Nanobody variants against DndE from Methanobrevibacter: notes on the interface

The target was DndE, a DNA sulfur modification protein from the archaeon Methanobrevibacter, and the binder was a nanobody (VHH) of 116 residues. Everything said here about structure or binding came from computation; nothing was measured at the bench. Whether any of these designs really binds is unknown. Residues are numbered in order along each chain, so nanobody positions do not follow an antibody numbering scheme.

Target sequence: MAEGRRIYFDDEDEEKYNKLKTVKIFEKNKTNIDLFSLALIIGLKSGIRTPLGDSARGRVRESTINSSITKYLMMAIAVEEQGINVLANEDDYFKISEEYAKTGIGLLESKYVSEGSNLLDSMEMELVEFYDNKKIDQEE

Starting design: EVQLVESGGGLVQAGGSLRLSCAASGSKSSIRSVGWYRQAPGKQRVVVASINKKGNTYYSNSVKGRFTISRDNAKNTVYLQMNSLKPEDTAVYYCWLAKKGGTHYWGQGTQVTVSS

Predicted starting complex, target first:
């Protein structure tokens, strides 16, 4: 059976994923799907969707995506943003998440690769801020 | 449909400054974020900076501290203030705008050339 929709990210971001895999706090989350999922949440918190560039390529197979909770996370985010009808177009709910993850992987690299800080404490604070800010992002 | 028009590009000596503008026209409802990519000769487009509706910003590491993105909602315009320019900043700079529904739009690009 042919592979379905993959998760895409740009060549420039491949290095960011690779650098983040070497960060000690990420030892339990060393796969691209794990880091994509973190980047997706961080990007969602930022509220910034960044379109993928011309080098975007499929980097995570559908079989890997389907064996994780990540696909449900992507679907939930897309439904929150566009309503339930988005689920009829798989490419659309992947694109929304890929764009959030584009921003998020850049934020993760920028903040945590060079700092040596307590990443778990920083992420905990960002998750709390995300919850508090979710009320503000409703209908504009 | 949204139309984006960049301006402010040009030639500048290293250490100088430029301000790019991106004026948006057309349907501006449901805008989530706006920003800039750049493409140096022979290279792929890379992200420069982004700003969302709430004013949160993101900068690539290569420009952080030197470039500032801002927006003027009354004029529907996004600005990129570029200070301390280096020859490696030479590129075509593209404005982009992303809507809630995943639709995004690109400008035609404006050339920035930084001489040593």
């Amino acid at each position: 059976m042919a592979e379905g929709r993959r998760i895409y990210f740009d060549d420039e971001d491949e290095e960011k994923y690779n650098k983040l895999k070497t960060v000690k706090i990420f030892e339990k989350n060393k796969t691209n799907i794990d880091l994509f999922s973190l980047a997706l949440i961080i990007g969602l918190k930022s509220g910034i969707r960044t379109p993928l560039g011309d080098s975007a390529r499929g980097r995570v197979r559908e079989s890997t995506i389907n064996s994780s909770i990540t696909k449900y996370l992507m679907m939930a985010i897309a439904v929150e943003e566009q309503g339930i009808n988005v689920l009829a177009n798989e490419d659309d709910y992947f694109k929304i998440s890929e764009e959030y993850a584009k921003t998020g992987i850049g934020l993760l690299e920028s903040k945590y690769v060079s700092e040596g800080s307590n990443l778990l404490d920083s992420m905990e604070m960002e998750l709390v801020e995300f919850y508090d800010n979710k009320k503000i992002d409703q209908e504009e | 449909e949204v139309q984006l028009v960049e301006s402010g590009g040009g030639l500048v000596q290293a250490g100088g400054s430029l301000r790019l503008s991106c004026a948006a026209s057309g349907s501006k409802s449901s805008i989530r974020s706006v920003g800039w990519y750049r493409q140096a000769p022979g290279k792929q487009r890379v992200v420069v900076a982004s700003i969302n509706k709430k004013g949160n910003t993101y900068y690539s590491n290569s420009v952080k501290g030197r470039f500032t993105i801002s927006r003027d909602n009354a004029k529907n315009t996004v600005y990129l203030q570029m200070n301390s320019l280096k020859p490696e900043d030479t590129a075509v700079y593209y404005c982009w705008l992303a809507k809630k529904g995943g639709t995004h739009y690109w400008g035609q690009g404006t050339q920035v050339t930084v001489s040593s």

In its modelled pose, the starting design sat on a target loop, G47 to S55, and on the helices beside it. From CDR1, binder R32 formed a salt bridge with target E81 and an H-bond to Y100, while S33 H-bonded to the backbone of R49. In CDR2, N52 and N56 both H-bonded to the backbone of S46 and packed against I48, and Y58 lay against G106 and L107. W96 and H104 of CDR3 packed on P51, as did framework residues Y37 and W106. Framework V47 added a backbone H-bond to E12. This design was the first reference.

The first variant carried R32Q in CDR1 and K99L in CDR3. The binder with R32Q + K99L should bind the target far more avidly than the reference, by prediction. R32 gave up its contacts with E81 and Y100, and Q32 instead H-bonded to the backbone of G47 and R49 and packed on R49. Position 99 only grazed R49 before and after. Both substitutions removed a positive charge near the positively charged R49, which may have helped, but the pair was not separated. Q32 and L99 were carried forward in the new reference.

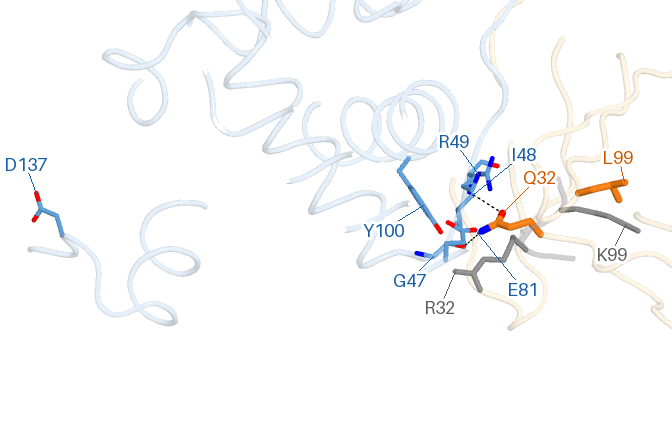
Close-up of R32Q + K99L, with the old side chains in gray, the new ones in orange and target residues G47, I48, R49, E81, Y100 and D137 in blue. Here and below, any dashes link polar atoms that lie close in one sampled model; the discussion ignores those that don't recur across predictions.

The next variant placed two phenylalanines in CDR2, N52F + T57F. The way I see it, this pair was a large predicted loss for binding. In the reference, N52 H-bonded to the backbone of G47 and packed on G47 and I48, while T57 made only slight contact with I48. The model did not settle on a reliable placement for the variant, so its new contacts cannot be read. Phenylalanine cannot replace the side-chain H-bond of N52, a likely part of the problem. The reference stayed as it was.

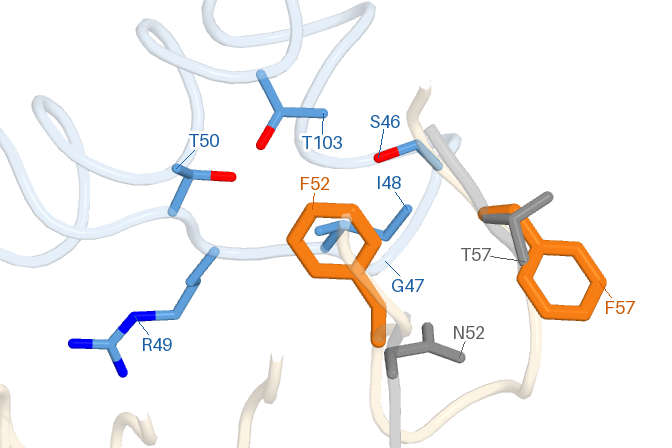
Close-up of N52F + T57F laid onto the earlier design's pose, with target residues S46, G47, I48, R49, T50 and T103.

Another variant combined Q32W in CDR1 with Y58T in CDR2. The Q32W + Y58T variant probably binds much less strongly, according to the model. Q32 had been H-bonded to the backbone of G47 and R49, and Y58 had packed on G106 and L107. No dependable pose emerged for the replacements. The pair took a polar side chain from one site and an aromatic ring from the other, and either loss could plausibly have hurt. The reference was kept.

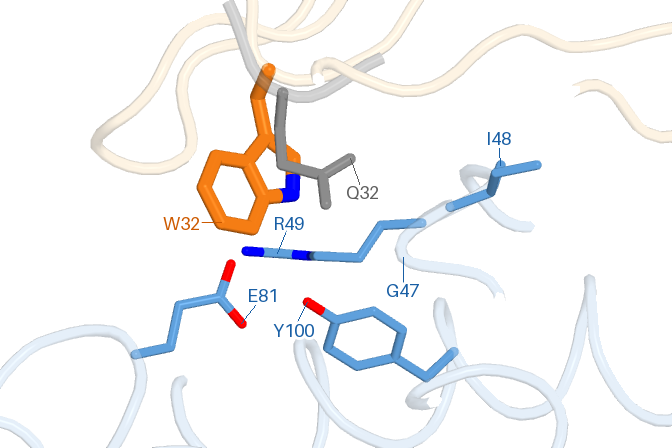
Close-up of Q32W laid onto the earlier design's pose, with target residues G47, I48, R49, E81 and Y100.

S33D in CDR1 was then tried together with N56M in CDR2. With S33D + N56M in place, predicted binding stayed about level. S33 lost its H-bond to the backbone of R49, but D33 packed on R49. M56 still packed on I48 without the H-bond N56 had made to the backbone of S46. Elsewhere, Q32 lost its contacts with G47 and R49, while H104 gained an H-bond to E99. The opposite charges of D33 and R49 may have offset some of what was lost. Neither substitution was carried forward.

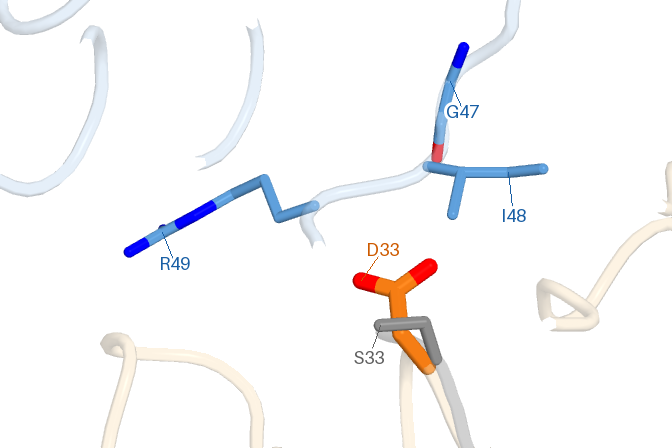
Close-up of S33D, with the old binder laid onto the new pose and target residues G47, I48 and R49.

The following variant returned arginine to position 32 and put isoleucine at position 56, Q32R + N56I. The predicted grip of this variant on the target loosened greatly. R32 regained a salt bridge with E81, but it also brought its positive charge close to R49. I56 made only slight contact with S46 and I48, where N56 had H-bonded to the backbone of S46. N52 also lost its H-bond to the backbone of G47. Charge repulsion at R49 is a reasonable suspect, though the two substitutions were not tested apart. The reference did not change.

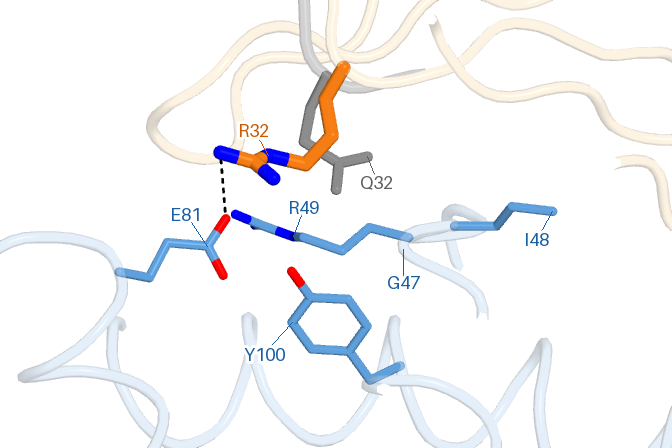
Close-up of Q32R, with target residues G47, I48, R49, E81 and Y100.

N56K was tested alone in CDR2. The binder with N56K should bind the target far less avidly than the reference. N56 had H-bonded to the backbone of S46 and packed on I48; the lysine had no placement the model could support. Methionine at this position had been tolerated alongside S33D, so losing the asparagine amide may not be the whole story, and lysine's added positive charge may be part of it. N56 stayed in the reference.

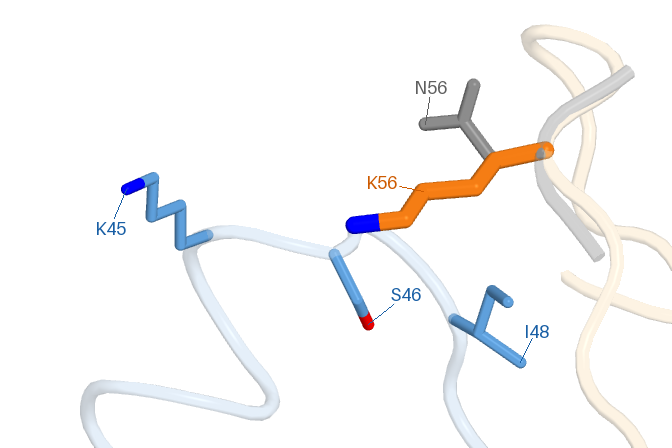
Close-up of N56K laid onto the earlier design's pose, with target residues K45, S46 and I48.

Next came Y59L at the end of CDR2, joined to H104F in CDR3. The way I see it, Y59L + H104F was a large predicted loss for binding. Y59 had made only marginal contact with S110, whereas H104 had packed on P51. The variant's pose was too uncertain to show what either new side chain did. Phenylalanine is bulkier than histidine and lacks its polar ring nitrogens, which may have suited this site poorly, but the pairing leaves the cause open. The reference was retained.

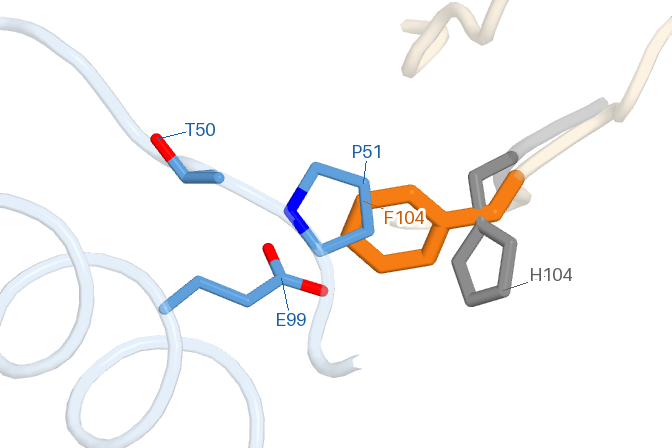
Close-up of H104F laid onto the earlier design's pose, with target residues T50, P51 and E99.

Two more CDR2 positions were changed in S50D + Y59V. This variant probably binds much less strongly, as modelled. S50 had H-bonded to T50 of the target, and Y59 had little contact beyond a light touch on S110. Again the model offered no trustworthy placement for the new residues. Aspartate is larger than serine and carries a charge, so it may have been costly in a spot that held a small side chain. Both original residues stayed.

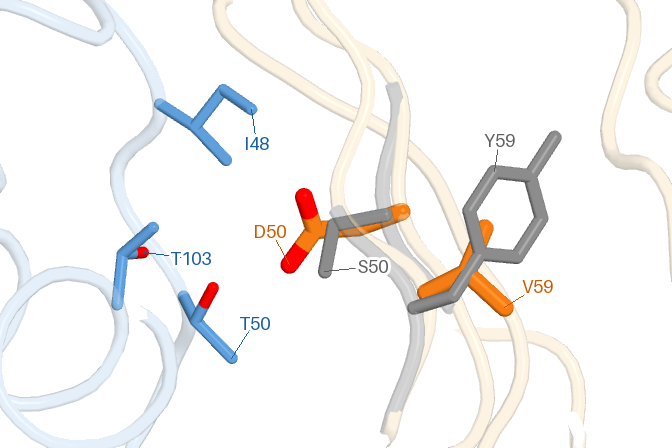
Close-up of S50D + Y59V laid onto the earlier design's pose, with target residues I48, T50 and T103.

Y59R then tested position 59 by itself. With Y59R in place, predicted binding stayed about level. The marginal contact between Y59 and S110 disappeared, and R59 formed no lasting contact with the target. A residue that contributes little contact can probably be exchanged at little cost, even for a long, charged one. Y59 remained in the reference.

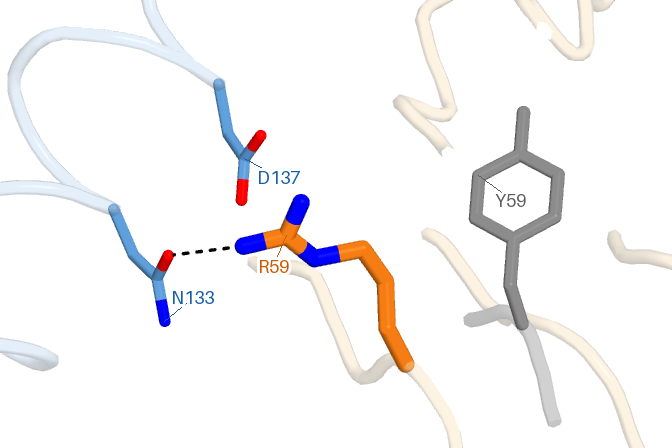
Close-up of Y59R, with target residues N133 and D137.

T57N was another single substitution in CDR2. The predicted grip of the T57N variant neither tightened nor loosened appreciably. T57 and N57 alike made only slight contact with I48. At a distance, H104 gained an H-bond to E99 and N61 lost one to S114. Swapping one small polar residue for another at the edge of the contact would be expected to change little. T57 was kept.

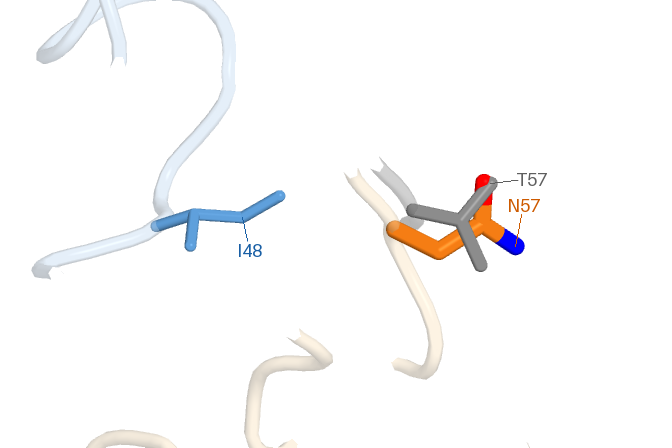
Close-up of T57N, with target residue I48.

T57R put a much larger, positively charged side chain at the same position. The binder with T57R should bind the target about as avidly as the reference. R57 still only brushed I48, and N61 again lost its H-bond to S114. The long side chain seems to have found room without taking up a useful contact. The reference was unchanged.

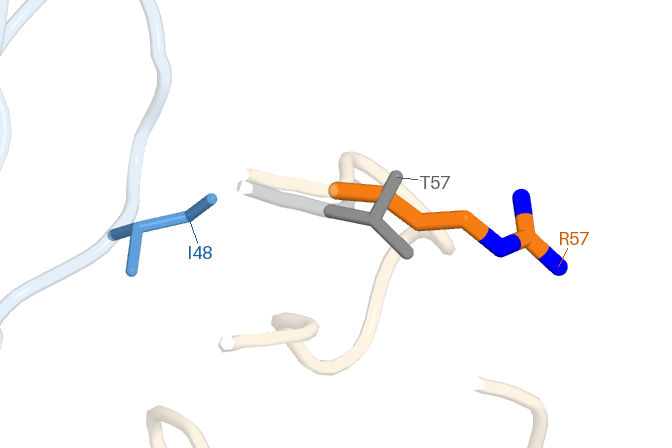
Close-up of T57R, with target residue I48.

The next variant changed two CDR2 contact residues, N52H + Y58I. The way I see it, this was a large predicted loss for binding. H52 kept both the H-bond to the backbone of G47 and the packing on G47 and I48. I58 packed on I48 and L107, no longer reaching G106 as Y58 had. S33 came to pack on I48, but Q32 lost its contacts with G47 and R49. Since H52 preserved its predecessor's contacts, the missing aromatic ring at position 58 looks the likelier weakness, though this variant does not prove it. Neither change was carried forward.

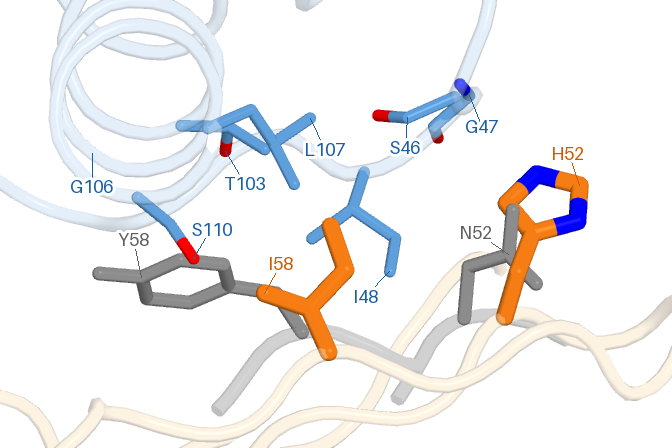
Close-up of Y58I + N52H, with target residues S46, G47, I48, T103, G106, L107 and S110.

Y58R altered position 58 alone. The Y58R variant probably binds much less strongly, the model suggests. Y58 had packed on G106 and L107, and arginine had no convincing pose in its place. Here the loss could be assigned to a single substitution: a charged, non-aromatic side chain was probably a poor match for a site packed against glycine and leucine. Y58 stayed.

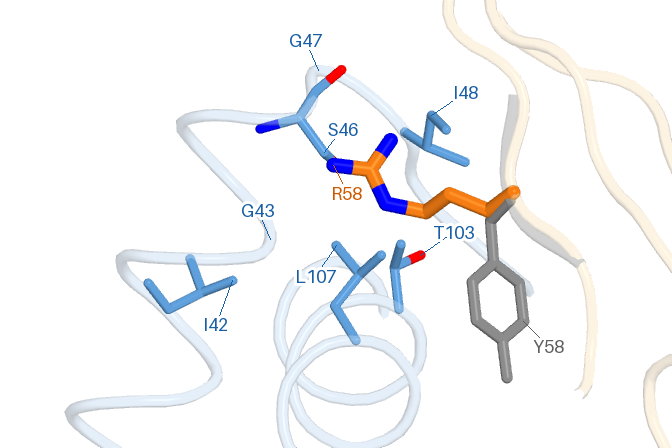
Close-up of Y58R laid onto the earlier design's pose, with target residues I42, G43, S46, G47, I48, T103 and L107.

S50A trimmed a CDR2 serine to alanine. With S50A in place, predicted binding rose plainly. S50 had H-bonded to T50 of the target, and A50 made only light contact with I48 and T50. The listed contacts alone do not explain a gain, since an H-bond was lost. One possible reason is that the small, nonpolar alanine sits more comfortably near I48. A50 joined Q32 and L99 in the new reference.

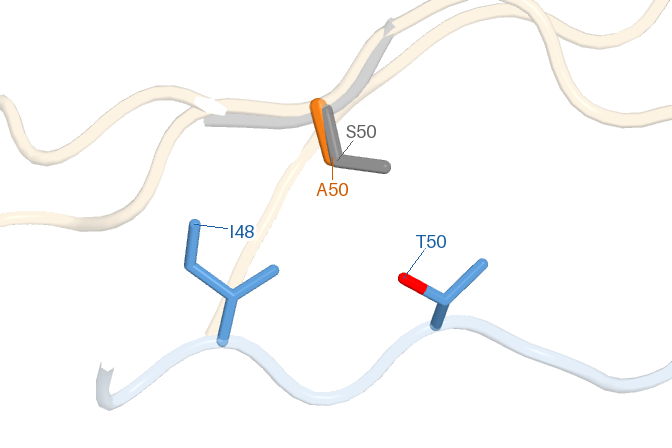
Close-up of S50A, with target residues I48 and T50.

S33E + Y58R was built on that reference. The predicted grip of this variant on the target loosened greatly. S33 had H-bonded to the backbone of R49, and Y58 now packed on T103, G106 and L107. The variant's placement was unreliable at both positions. Y58R had already been very costly alone on the previous reference, so it could account for the result, leaving the effect of E33 unknown. The reference held.

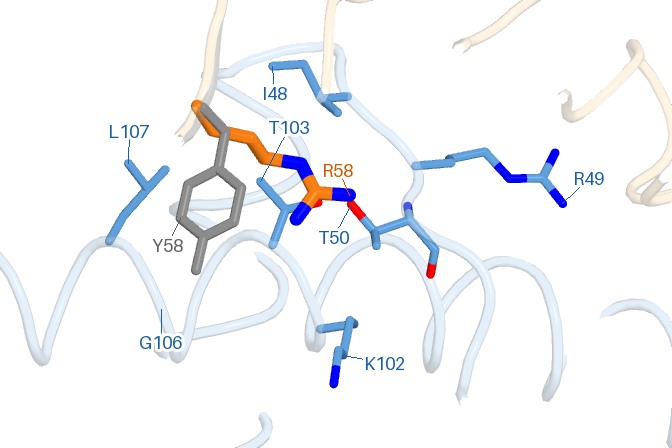
Close-up of Y58R from the S33E + Y58R variant, laid onto the earlier design's pose, with target residues I48, R49, T50, K102, T103, G106 and L107.

Two aliphatic residues entered CDR2 in N56I + Y58L. The binder with N56I + Y58L should bind the target less avidly than the reference, by a plain margin. I56 packed on S46, but the H-bond from N56 to that residue's backbone was gone. L58 kept contact with T103 and L107 and lost G106. S33 gained packing on I48. Leucine is greasy but not aromatic, so it may have covered the surface less well than tyrosine, with the lost H-bond perhaps adding to the cost. Both substitutions were dropped.

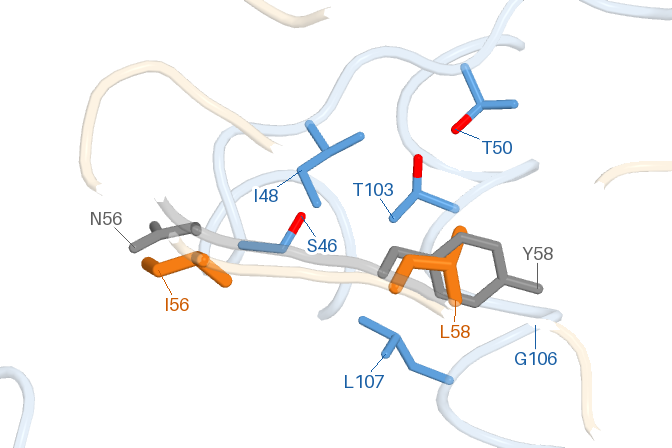
Close-up of Y58L + N56I, with target residues S46, I48, T50, T103, G106 and L107.

The last variant changed two CDR3 residues, G102P + H104D. The way I see it, this pair was a plain predicted gain for binding. G102 had barely reached R49 and Q82; P102 packed on D92 and made a backbone H-bond to K95. H104 had packed on P51 and H-bonded to E99; D104 kept the packing but placed a negative charge near that of E99. Q32 also gained an H-bond to Y100, and G101 a backbone H-bond to R49. The new contacts around P102 may have outweighed the unfavorable charge at D104, but the two were never separated. Both were carried forward.

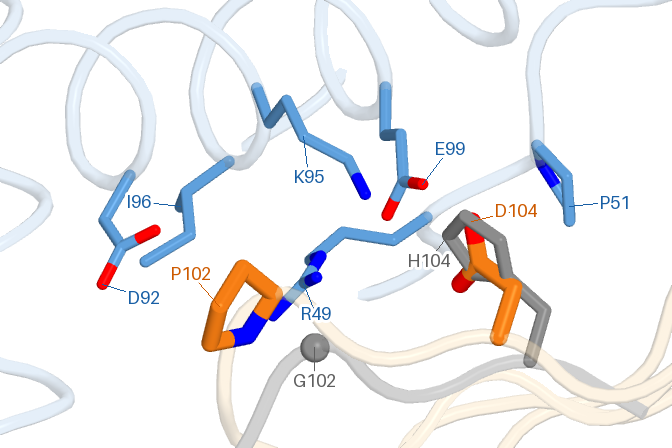
Close-up of G102P + H104D, with target residues R49, P51, D92, K95, I96 and E99.

The best design overall was therefore the one carrying R32Q, K99L, S50A, G102P and H104D. It was predicted to bind far better than the starting design, and its modelled interface was confident.

Final design: EVQLVESGGGLVQAGGSLRLSCAASGSKSSIQSVGWYRQAPGKQRVVVAAINKKGNTYYSNSVKGRFTISRDNAKNTVYLQMNSLKPEDTAVYYCWLALKGPTDYWGQGTQVTVSS

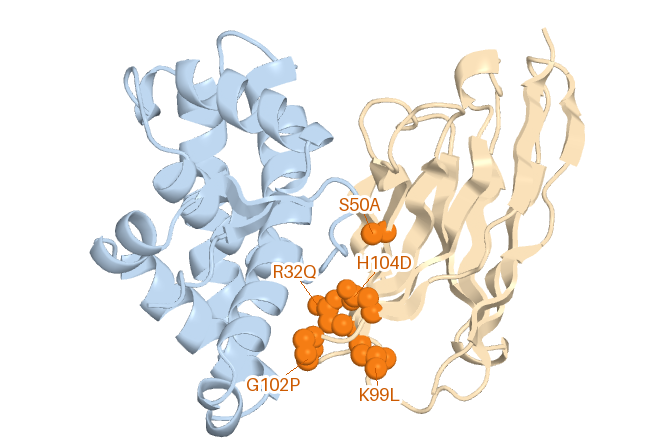
The whole final complex, with the target in pale blue, the binder in pale orange and the side chains that differ from the start as orange spheres.

For this target, the predictions favor a binder that fits closely around the G47 to S55 loop and satisfies its exposed backbone. At position 32 they favor a neutral, polar glutamine beside R49; arginine and tryptophan both fared far worse there, though each came with a second change. Asparagines at 52 and 56 supply H-bonds to the backbone of S46 and G47. Lysine at 56 is best avoided, while methionine was tolerated in a pair. Position 58 has the clearest requirement: a tyrosine against T103, G106 and L107. Arginine alone was very costly there, and threonine, isoleucine and leucine all appeared in weaker pairs. Position 50 favors a small, uncharged side chain, with alanine preferred to serine; aspartate did badly, but only in company. Positions 57 and 59 offer more freedom, since single polar or charged replacements changed little, although the pairs with large or greasy residues there are unresolved. In CDR3, proline at 102 and aspartate at 104 are favored together, with the share of each unknown. Y37, W96 and W106, which gather around P51, and V47, which pairs with E12 through its backbone, were never varied, so keeping them is the cautious choice rather than a tested rule.